This site on a glutaredoxin domain-containing protein from unclassified Gammaproteobacteria poses a mixed chemical problem. Its largely helical surface sets aromatic and aliphatic side chains beside charged ones, so a binder has to cover nonpolar patches without stranding charges away from water. The binder here is a 118-residue nanobody. All structures and outcomes are computed predictions, not laboratory measurements.

Target sequence: MSLKRKLKRVKKVTKKQNSSLIYTVYSKKNCSFCDRAITLLEDLNHQVIVKKIDEDIAHFTEMREKAPAMRTMPVIFENNDLIGGYSDLINSLEHE

Starting nanobody: QVQLVESGGGLVQAGGSLRLSCAASRSISGASLIGWYRQAPGKQRELVADIKSSGSTAYADSVKGRFTIARDNAKNTAYLQMNSLKPEDTAVYYCNAIYLKRRRYSLWGQGTQVTVSS

Computed backbone of the complex, before any changes:
């Protein structure tokens, strides 16, 4: 509920500096929204760790253990908290 | 304050084309992302395509190669060219603009219906 935001006229919402946040993006080749998630986070000066599940089985196993309900790519964490996919990332960033 | 207005929807036969427009009342050059979403009856809203302020585009697998997103900052308008339309593309299409720099917020249009008949 706290992440939901109703459409309305919005004055200014000043967010705290977020340079301490670390994002982990589980990615694979031929994944447009994987690539978009990474570049969007980099544009916002976040630290991004990219784990390619199609290049390292350990990353795939880790992703499946940490996010067993996810069925789409990318799979994105903020620090140790599951954000979800790309659309969930957009919603999270909007509300910071 | 700022509104987005979608246009260009309608009824079209399978295999046809439509061009959706999303016009803003002010500059969209500050938007980090402009996107097109769609929602079919009984389904959740899904992201179809987005475009960064840099011009970089991304597409859902279901529309890749058939749909093209563009933004024209001078006209404060974004477009979704939809080619080779299929009945499963039938949905209400919404544009949005997402601002992530100084102030973080999004704007949504009210939607435009696209109906693809077989």
């Amino acid at each position: 509920m706290s992440l939901k935001r109703k459409l309305k006229r919005v004055k200014k919402v000043t967010k705290k500096q977020n340079s301490s946040l670390i994002y982990t993006v589980y990615s694979k080749k031929n994944c447009s929204f994987c690539d978009r998630a990474i570049t969007l986070l980099e544009d916002l000066n976040h630290q991004v760790i990219v784990k390619k599940i199609d290049e390292d089985i350990a990353h795939f196993t880790e992703m499946r253990e940490k996010a067993p309900a996810m069925r789409t790519m990318p799979v994105i964490f903020e620090n140790n908290d599951l954000i979800g996919g790309y659309s969930d990332l957009i919603n999270s960033l909007e509300h910071e | 304050q700022v509104q987005l207005v979608e246009s260009g929807g309608g009824l079209v036969q399978a295999g046809g084309s439509l061009r959706l427009s999303c016009a803003a009342s002010r500059s969209i050059s500050g938007a980090s992302l402009i996107g097109w979403y769609r929602q079919a009856p009984g389904k959740q809203r899904e992201l179809v395509a987005d475009i960064k302020s840099s011009g970089s585009t991304a597409y859902a697998d279901s529309v890749k190669g058939r749909f093209t997103i563009a933004r024209d900052n001078a006209k404060n308008t974004a477009y979704l060219q939809m080619n080779s339309l299929k009945p499963e593309d039938t949905a209400v299409y919404y544009c949005n603009a997402i601002y992530l720099k100084r102030r973080r917020y999004s704007l949504w249009g009210q939607g435009t219906q696209v109906t693809v008949s077989s």

Residues are numbered sequentially along each chain, and all mutations are in the nanobody. Initially, its CDR2 loop sits against target Arg36, framework Leu47 and Ala60 touch target Phe33, and CDR1 Leu33 touches target Leu40 and Ile90. CDR3 reaches the target's C-terminal end. Each design is made from, and compared with, the running best, which at first is the starting nanobody.

## Design 1

With D50L in CDR2 and S106R in CDR3, computed binding drops sharply, and no reliable pose emerges. Asp50 normally forms a salt bridge with target Arg36 and a hydrogen bond to target Tyr86, neither of which a leucine side chain can make. Ser106 hydrogen-bonds to target Glu94. Either mutation could be responsible.

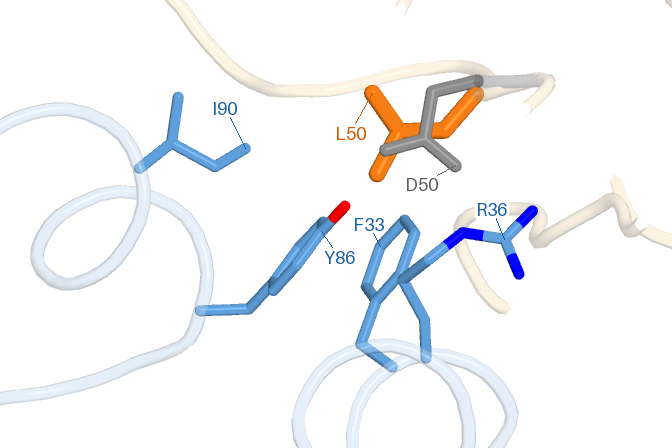
D50L overlaid on the earlier pose near target Phe33, Arg36 and Tyr86, with the old side chain gray, the new one orange and target residues blue. The close-ups each come from a single predicted structure, whose polar contacts are dashed; some don't hold up in repeat predictions, and the text doesn't count them.

## Design 2

R104F, in CDR3, is predicted to be very harmful, leaving the nanobody's placement uncertain. Arg104 hydrogen-bonds to the backbone of target Leu93, rests against target Glu94 and pairs with target Glu96. Phenylalanine offers neither charge nor a side-chain donor, which probably suits this acidic end poorly.

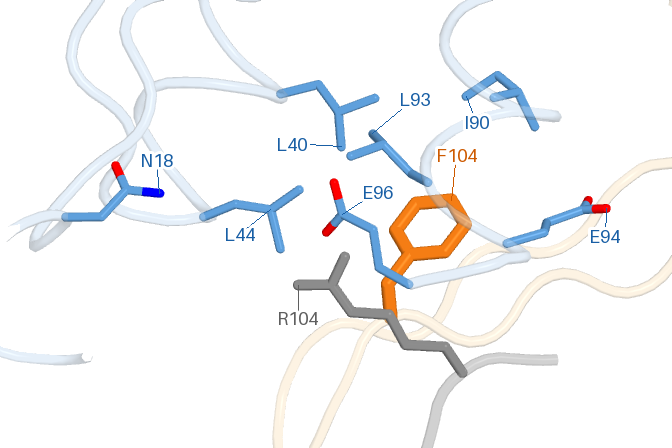
R104F near target Leu93, Glu94 and Glu96.

## Design 3

The modelled interface deteriorates severely under the CDR3 mutations L100Y and R104K, with no dependable pose. Leu100 lies against target Leu40, Leu44 and Leu93, where tyrosine may be too bulky. Lysine keeps the charge of Arg104 but lacks its flat guanidinium group and some of its reach. The two effects cannot be separated.

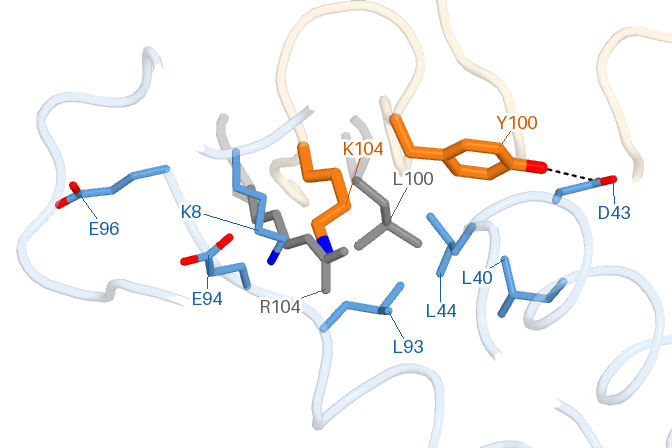
L100Y and R104K near target Leu40, Leu44, Leu93 and Glu96.

## Design 4

Combining Y59N in CDR2 with R104I lowers computed binding greatly, and the complex is unresolved. Tyr59 only grazes target Ser32 and Phe33. Isoleucine cannot reproduce the polar contacts of Arg104, making it the likelier cause, though it is not tested alone.

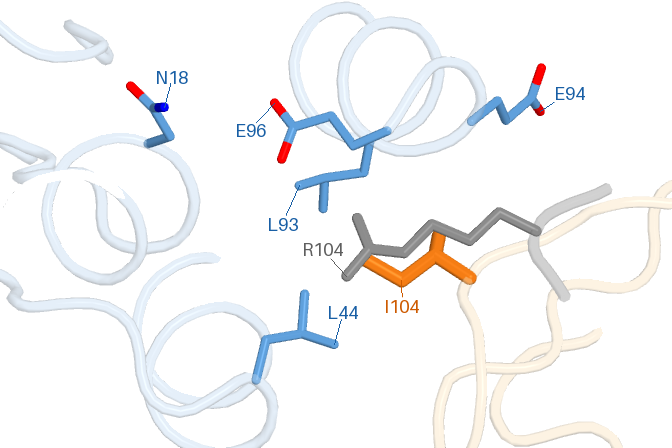
R104I near target Leu93, Glu94 and Glu96.

## Design 5

K101N and R104L, both in CDR3, are together predicted to do great harm. No trustworthy pose results. Lys101 makes only marginal contact with target Asp43, whereas leucine at 104 gives up a hydrogen bond and a salt bridge. The pattern suggests that nonpolar bulk cannot replace this arginine.

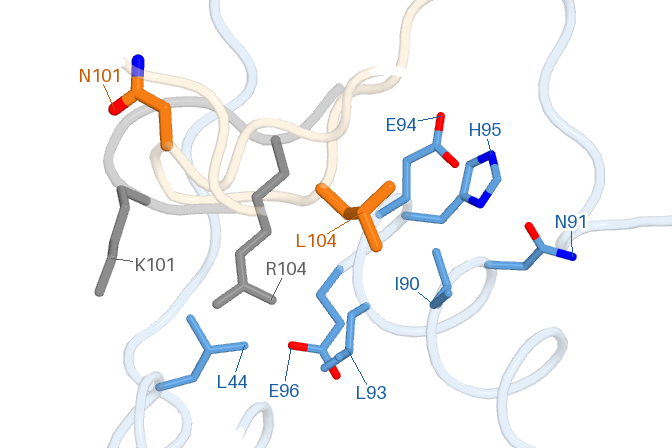
K101N and R104L overlaid on the earlier pose near target Leu93, Glu94 and Glu96.

## Design 6

L100W alone sends computed binding far down, and the model cannot place the nanobody with confidence. Tryptophan is also hydrophobic, but its rigid double ring is much larger than leucine. The patch formed by target Leu40, Leu44 and Leu93 appears to select for shape as well as nonpolar character.

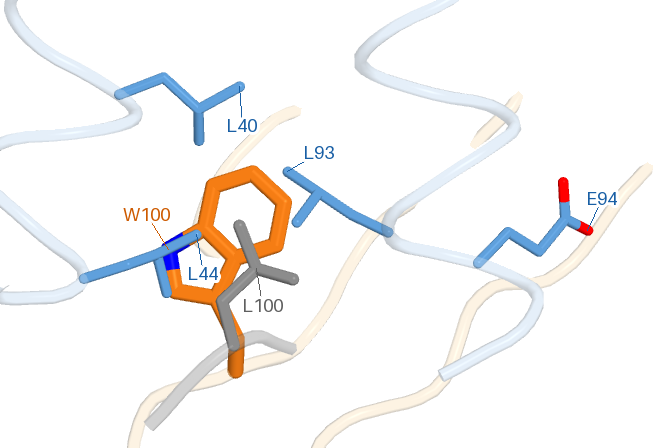
L100W near target Leu40, Leu44 and Leu93.

## Design 7

With I34L in CDR1 and Y59A, the modelled interface improves, and this design becomes the running best. Position 34 has no stable target contact with either residue. Ala59 makes a backbone hydrogen bond to target Ser32, where Tyr59 only brushed the surface. Framework Lys64 loses its bond to that serine, and Leu100 gains contact with target Glu94. Removing the ring may let the backbone settle closer, but neither mutation is isolated.

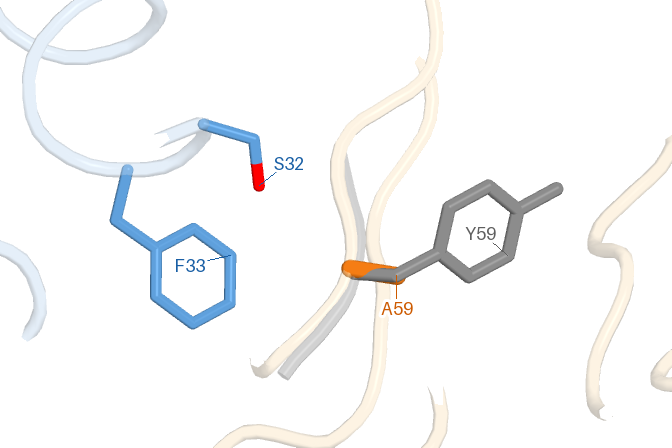
Y59A beside target Ser32 and Phe33.

## Design 8

The CDR3 pair I98L and L100D is predicted to be strongly harmful and yields no settled pose. Leucine changes the branching of the side chain that touches target Ile90. Asp100 is the more drastic change, since it would put a carboxylate against three target leucines and near target Glu94. That mismatch is the more plausible cause.

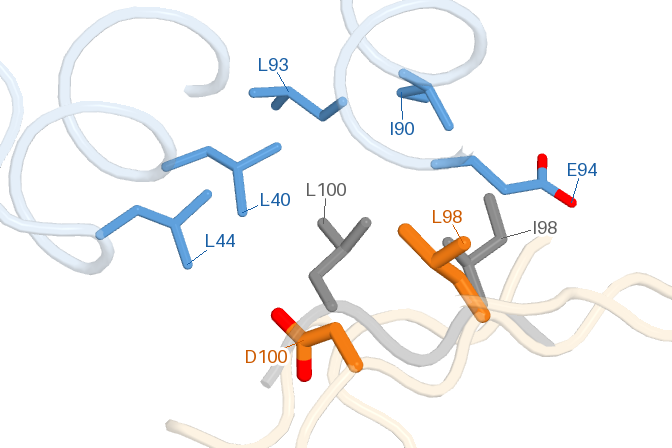
I98L and L100D overlaid on the earlier pose near target Leu44, Ile90, Leu93 and Glu94.

## Design 9

K101G raises computed binding and joins I34L and Y59A in the running best. Neither lysine nor glycine holds a steady contact with the target, so the contacts do not explain the gain. Glycine might allow CDR3 a more favorable backbone conformation.

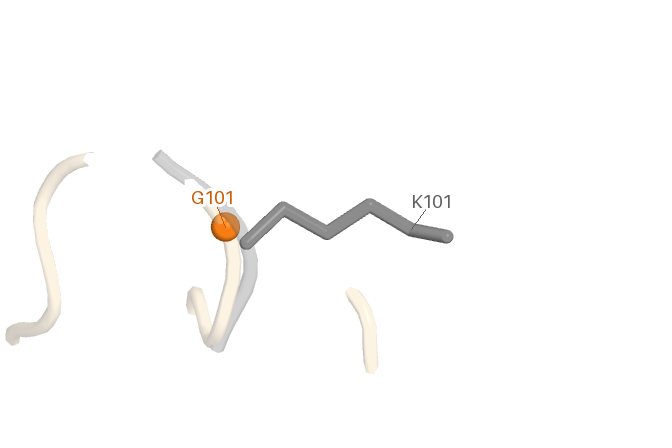
K101G, with no target residue close enough to be drawn.

## Design 10

Under S106V, the modelled interface deteriorates substantially. Valine still touches target Glu94, but both of serine's hydrogen bonds to it disappear. Nanobody Trp108 gains a bond to that glutamate, and Asp50 adds packing against target Arg36. However, Leu33 leaves target Ile90, Lys52 loses its bond to target Thr39, and Asp50 loses a backbone hydrogen bond with Arg36. The small hydroxyl side chain at 106 seems to help position the whole interface.

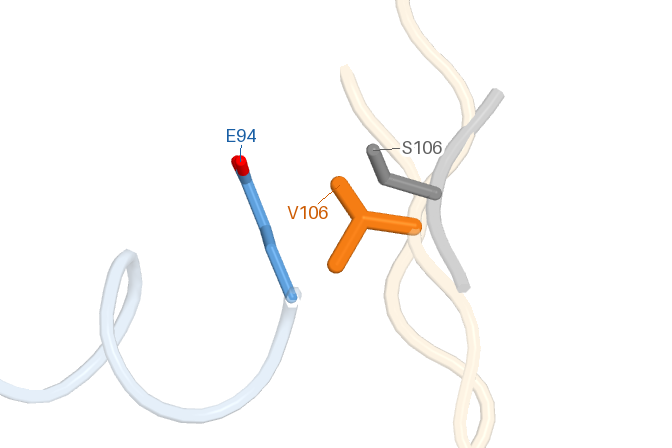
S106V beside target Glu94.

## Design 11

Computed binding falls steeply with R104Q, and no pose is convincing. Glutamine can donate hydrogen bonds, but it is shorter than arginine and neutral. Polarity alone appears insufficient beside the target's Leu93 backbone and acidic terminus.

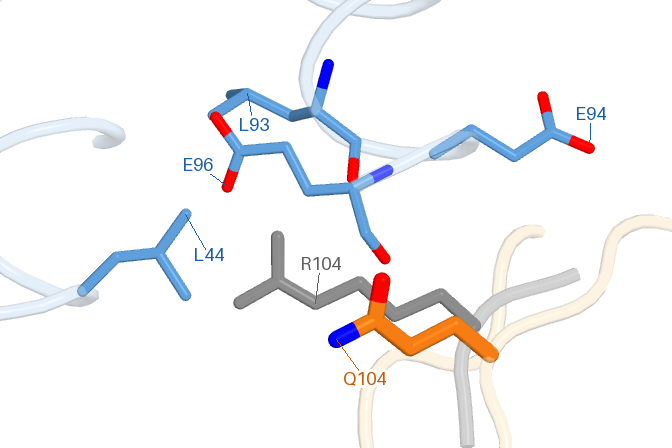
R104Q overlaid on the earlier pose near target Leu93, Glu94 and Glu96.

## Design 12

S56T in CDR2, paired with L100N, is predicted to be highly harmful, and the binding mode becomes uncertain. Ser56 makes backbone and side-chain hydrogen bonds to target Arg36, which threonine's extra methyl could disturb. Asparagine is close to leucine in size but brings a polar amide to the target's leucine patch. Either may contribute.

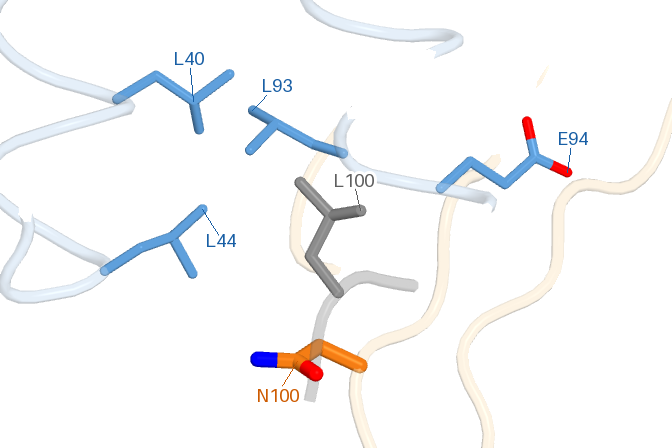
L100N overlaid on the earlier pose near target Leu40, Leu44 and Leu93.

## Design 13

When A58R in CDR2 accompanies L100Y, the modelled interface deteriorates drastically and has no reliable geometry. Ala58 fits against target Ser32, Phe33 and Arg36, where arginine would add bulk and a like charge. Tyr100 again brings a ring to the leucine patch, so both mutations are suspect.

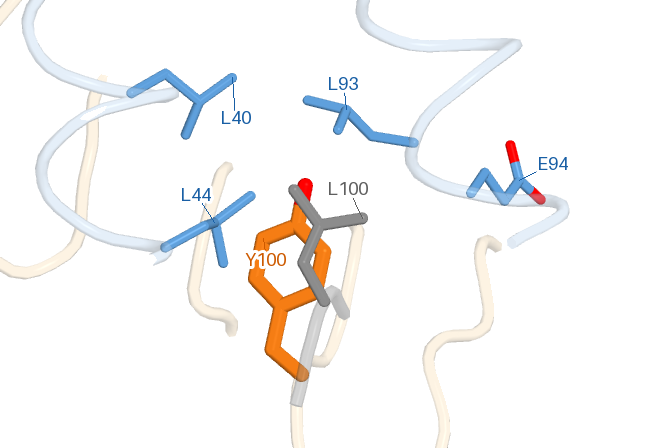
L100Y overlaid on the earlier pose near target Leu40, Leu44 and Leu93.

## Design 14

A58E with A59Y takes computed binding far below the running best, without a credible pose. Glutamate could in principle pair with target Arg36, but it may not fit the space that alanine occupies. A59Y restores the original tyrosine in place of the alanine whose backbone bonds to target Ser32. Since the starting design accommodates Tyr59, crowding at 58 is a reasonable but unproven explanation.

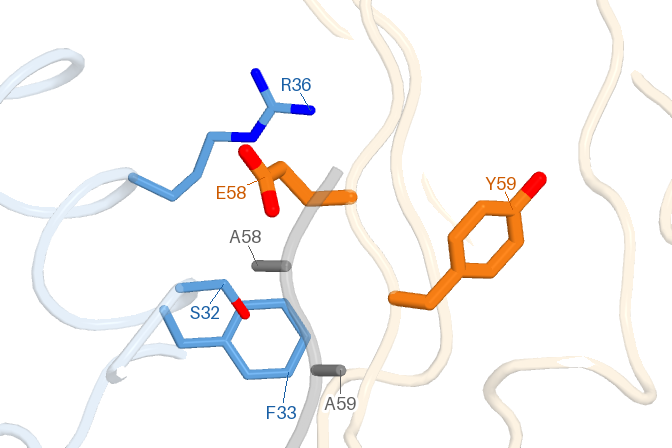
A58E and A59Y near target Ser32, Phe33 and Arg36.

## Design 15

K52M in CDR2, together with I98V, is predicted to be helpful, and both enter the running best. Lys52 forms a salt bridge with target Asp43 and a hydrogen bond to target Thr39, but its positive charge lies close to target Arg36. Met52 packs against all three and target Leu40. Relief of repulsion and added packing may outweigh the lost polar bonds. Val98 keeps the contact with target Ile90, and its share of the gain is unknown.

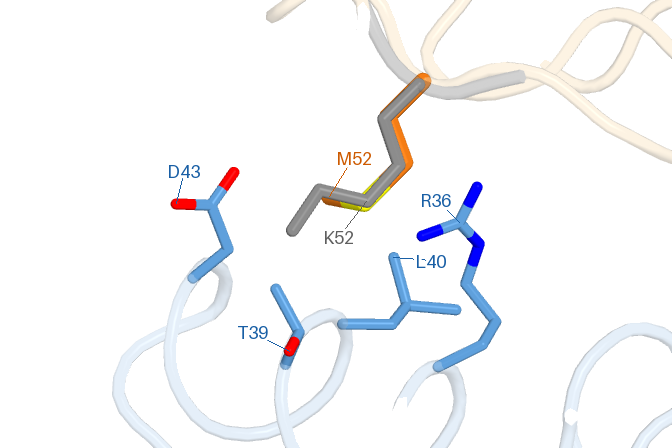
K52M among target Arg36, Thr39, Leu40 and Asp43.

## Design 16

D50R causes a large fall in computed binding and leaves no secure pose. Asp50 engages target Arg36 through a salt bridge and a backbone hydrogen bond, and also bonds to target Tyr86. Reversing the charge would set one arginine against another. Together with the design carrying D50L, this suggests a need for a compact acidic residue.

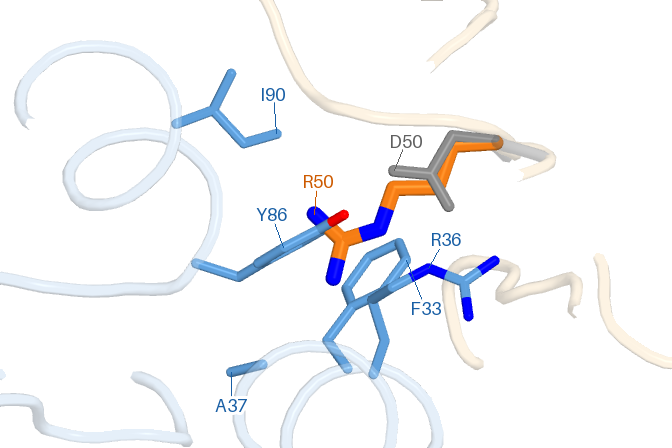
D50R overlaid on the earlier pose near target Phe33, Arg36 and Tyr86.

## Design 17

The modelled interface deteriorates markedly with L100V and S106R. Leu100 by now touches target Leu44, Leu93 and Glu94, of which the shorter valine reaches only Leu44. Arg106 replaces serine's hydrogen bonds to Glu94 with a salt bridge and packing, and bonds to target Asn91. Meanwhile, Ala59 loses its bond to target Ser32, and Val98 leaves target Ile90. The new salt bridge apparently cannot offset the poorer overall fit.

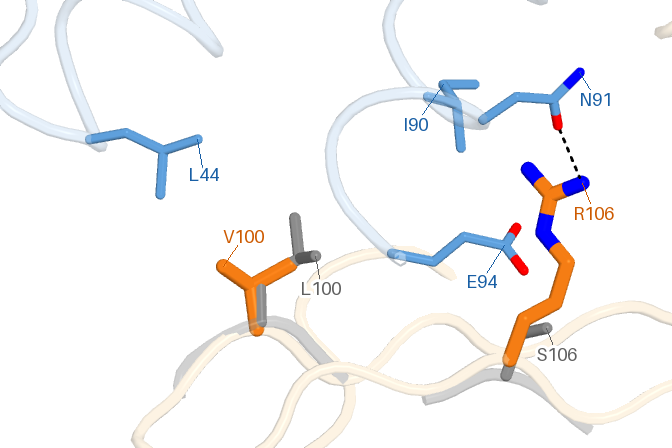
L100V and S106R near target Leu44, Asn91 and Glu94, with the old binder overlaid on the new pose.

## Design 18

R104K with S106L is predicted to be very harmful. In the running best, Arg104 bonds to the target's Leu93 backbone and rests on target Glu94, though it no longer shows the Glu96 salt bridge. Lys104 merely packs against target Leu93 and Glu96. Leu106 touches target Ile90 and Glu94 without serine's hydrogen bonds, and Met52 loses contact with target Leu40 and Asp43. Packing seems a poor substitute for these hydrogen bonds, although the mutations' separate effects are unknown.

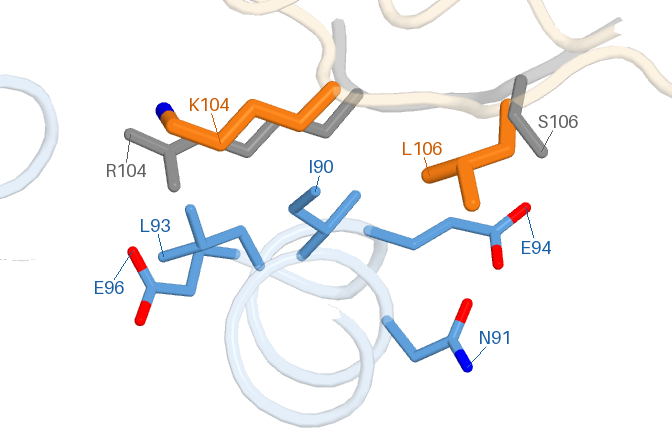
R104K and S106L near target Ile90, Leu93, Glu94 and Glu96.

## The best design and the target's preferences

Design 15 is the best overall, carrying I34L, K52M, Y59A, I98V and K101G. Its interface is confidently modelled, and its computed binding is far better than that of the starting nanobody.

Final nanobody: QVQLVESGGGLVQAGGSLRLSCAASRSISGASLLGWYRQAPGKQRELVADIMSSGSTAAADSVKGRFTIARDNAKNTAYLQMNSLKPEDTAVYYCNAVYLGRRRYSLWGQGTQVTVSS

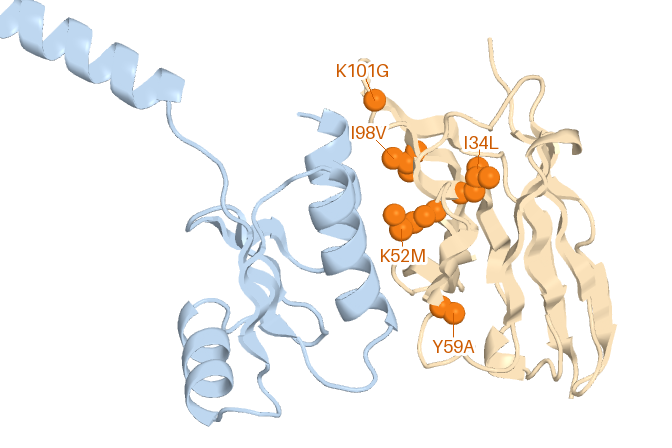
The final complex, with the target pale blue, the binder pale orange and side chains that differ from the start as orange spheres.

Around target Arg36, the predictions favor an acidic Asp50, a hydrogen-bonding Ser56 and a neutral, flexible Met52. Small alanines at 58 and 59 suit the surface by target Phe33 and Ser32, although the evidence at 52, 56, 58 and 59 comes only from paired mutations. Nanobody Leu47 and Ala60 also cover target Phe33, while Leu33 and Val98 cover target Ile90.

In CDR3, the predictions favor a medium-sized aliphatic Leu100 against target Leu44 and Leu93, Arg104 bonding to the Leu93 backbone, and a small Ser106 bonding to target Glu94. Glycine is preferred to lysine at 101, without any direct contact. The changes they disfavor are added positive charge near target Arg36, long side chains at 58, aromatic, polar or shorter residues at 100, and trading the hydrogen bonds of Arg104 or Ser106 for packing.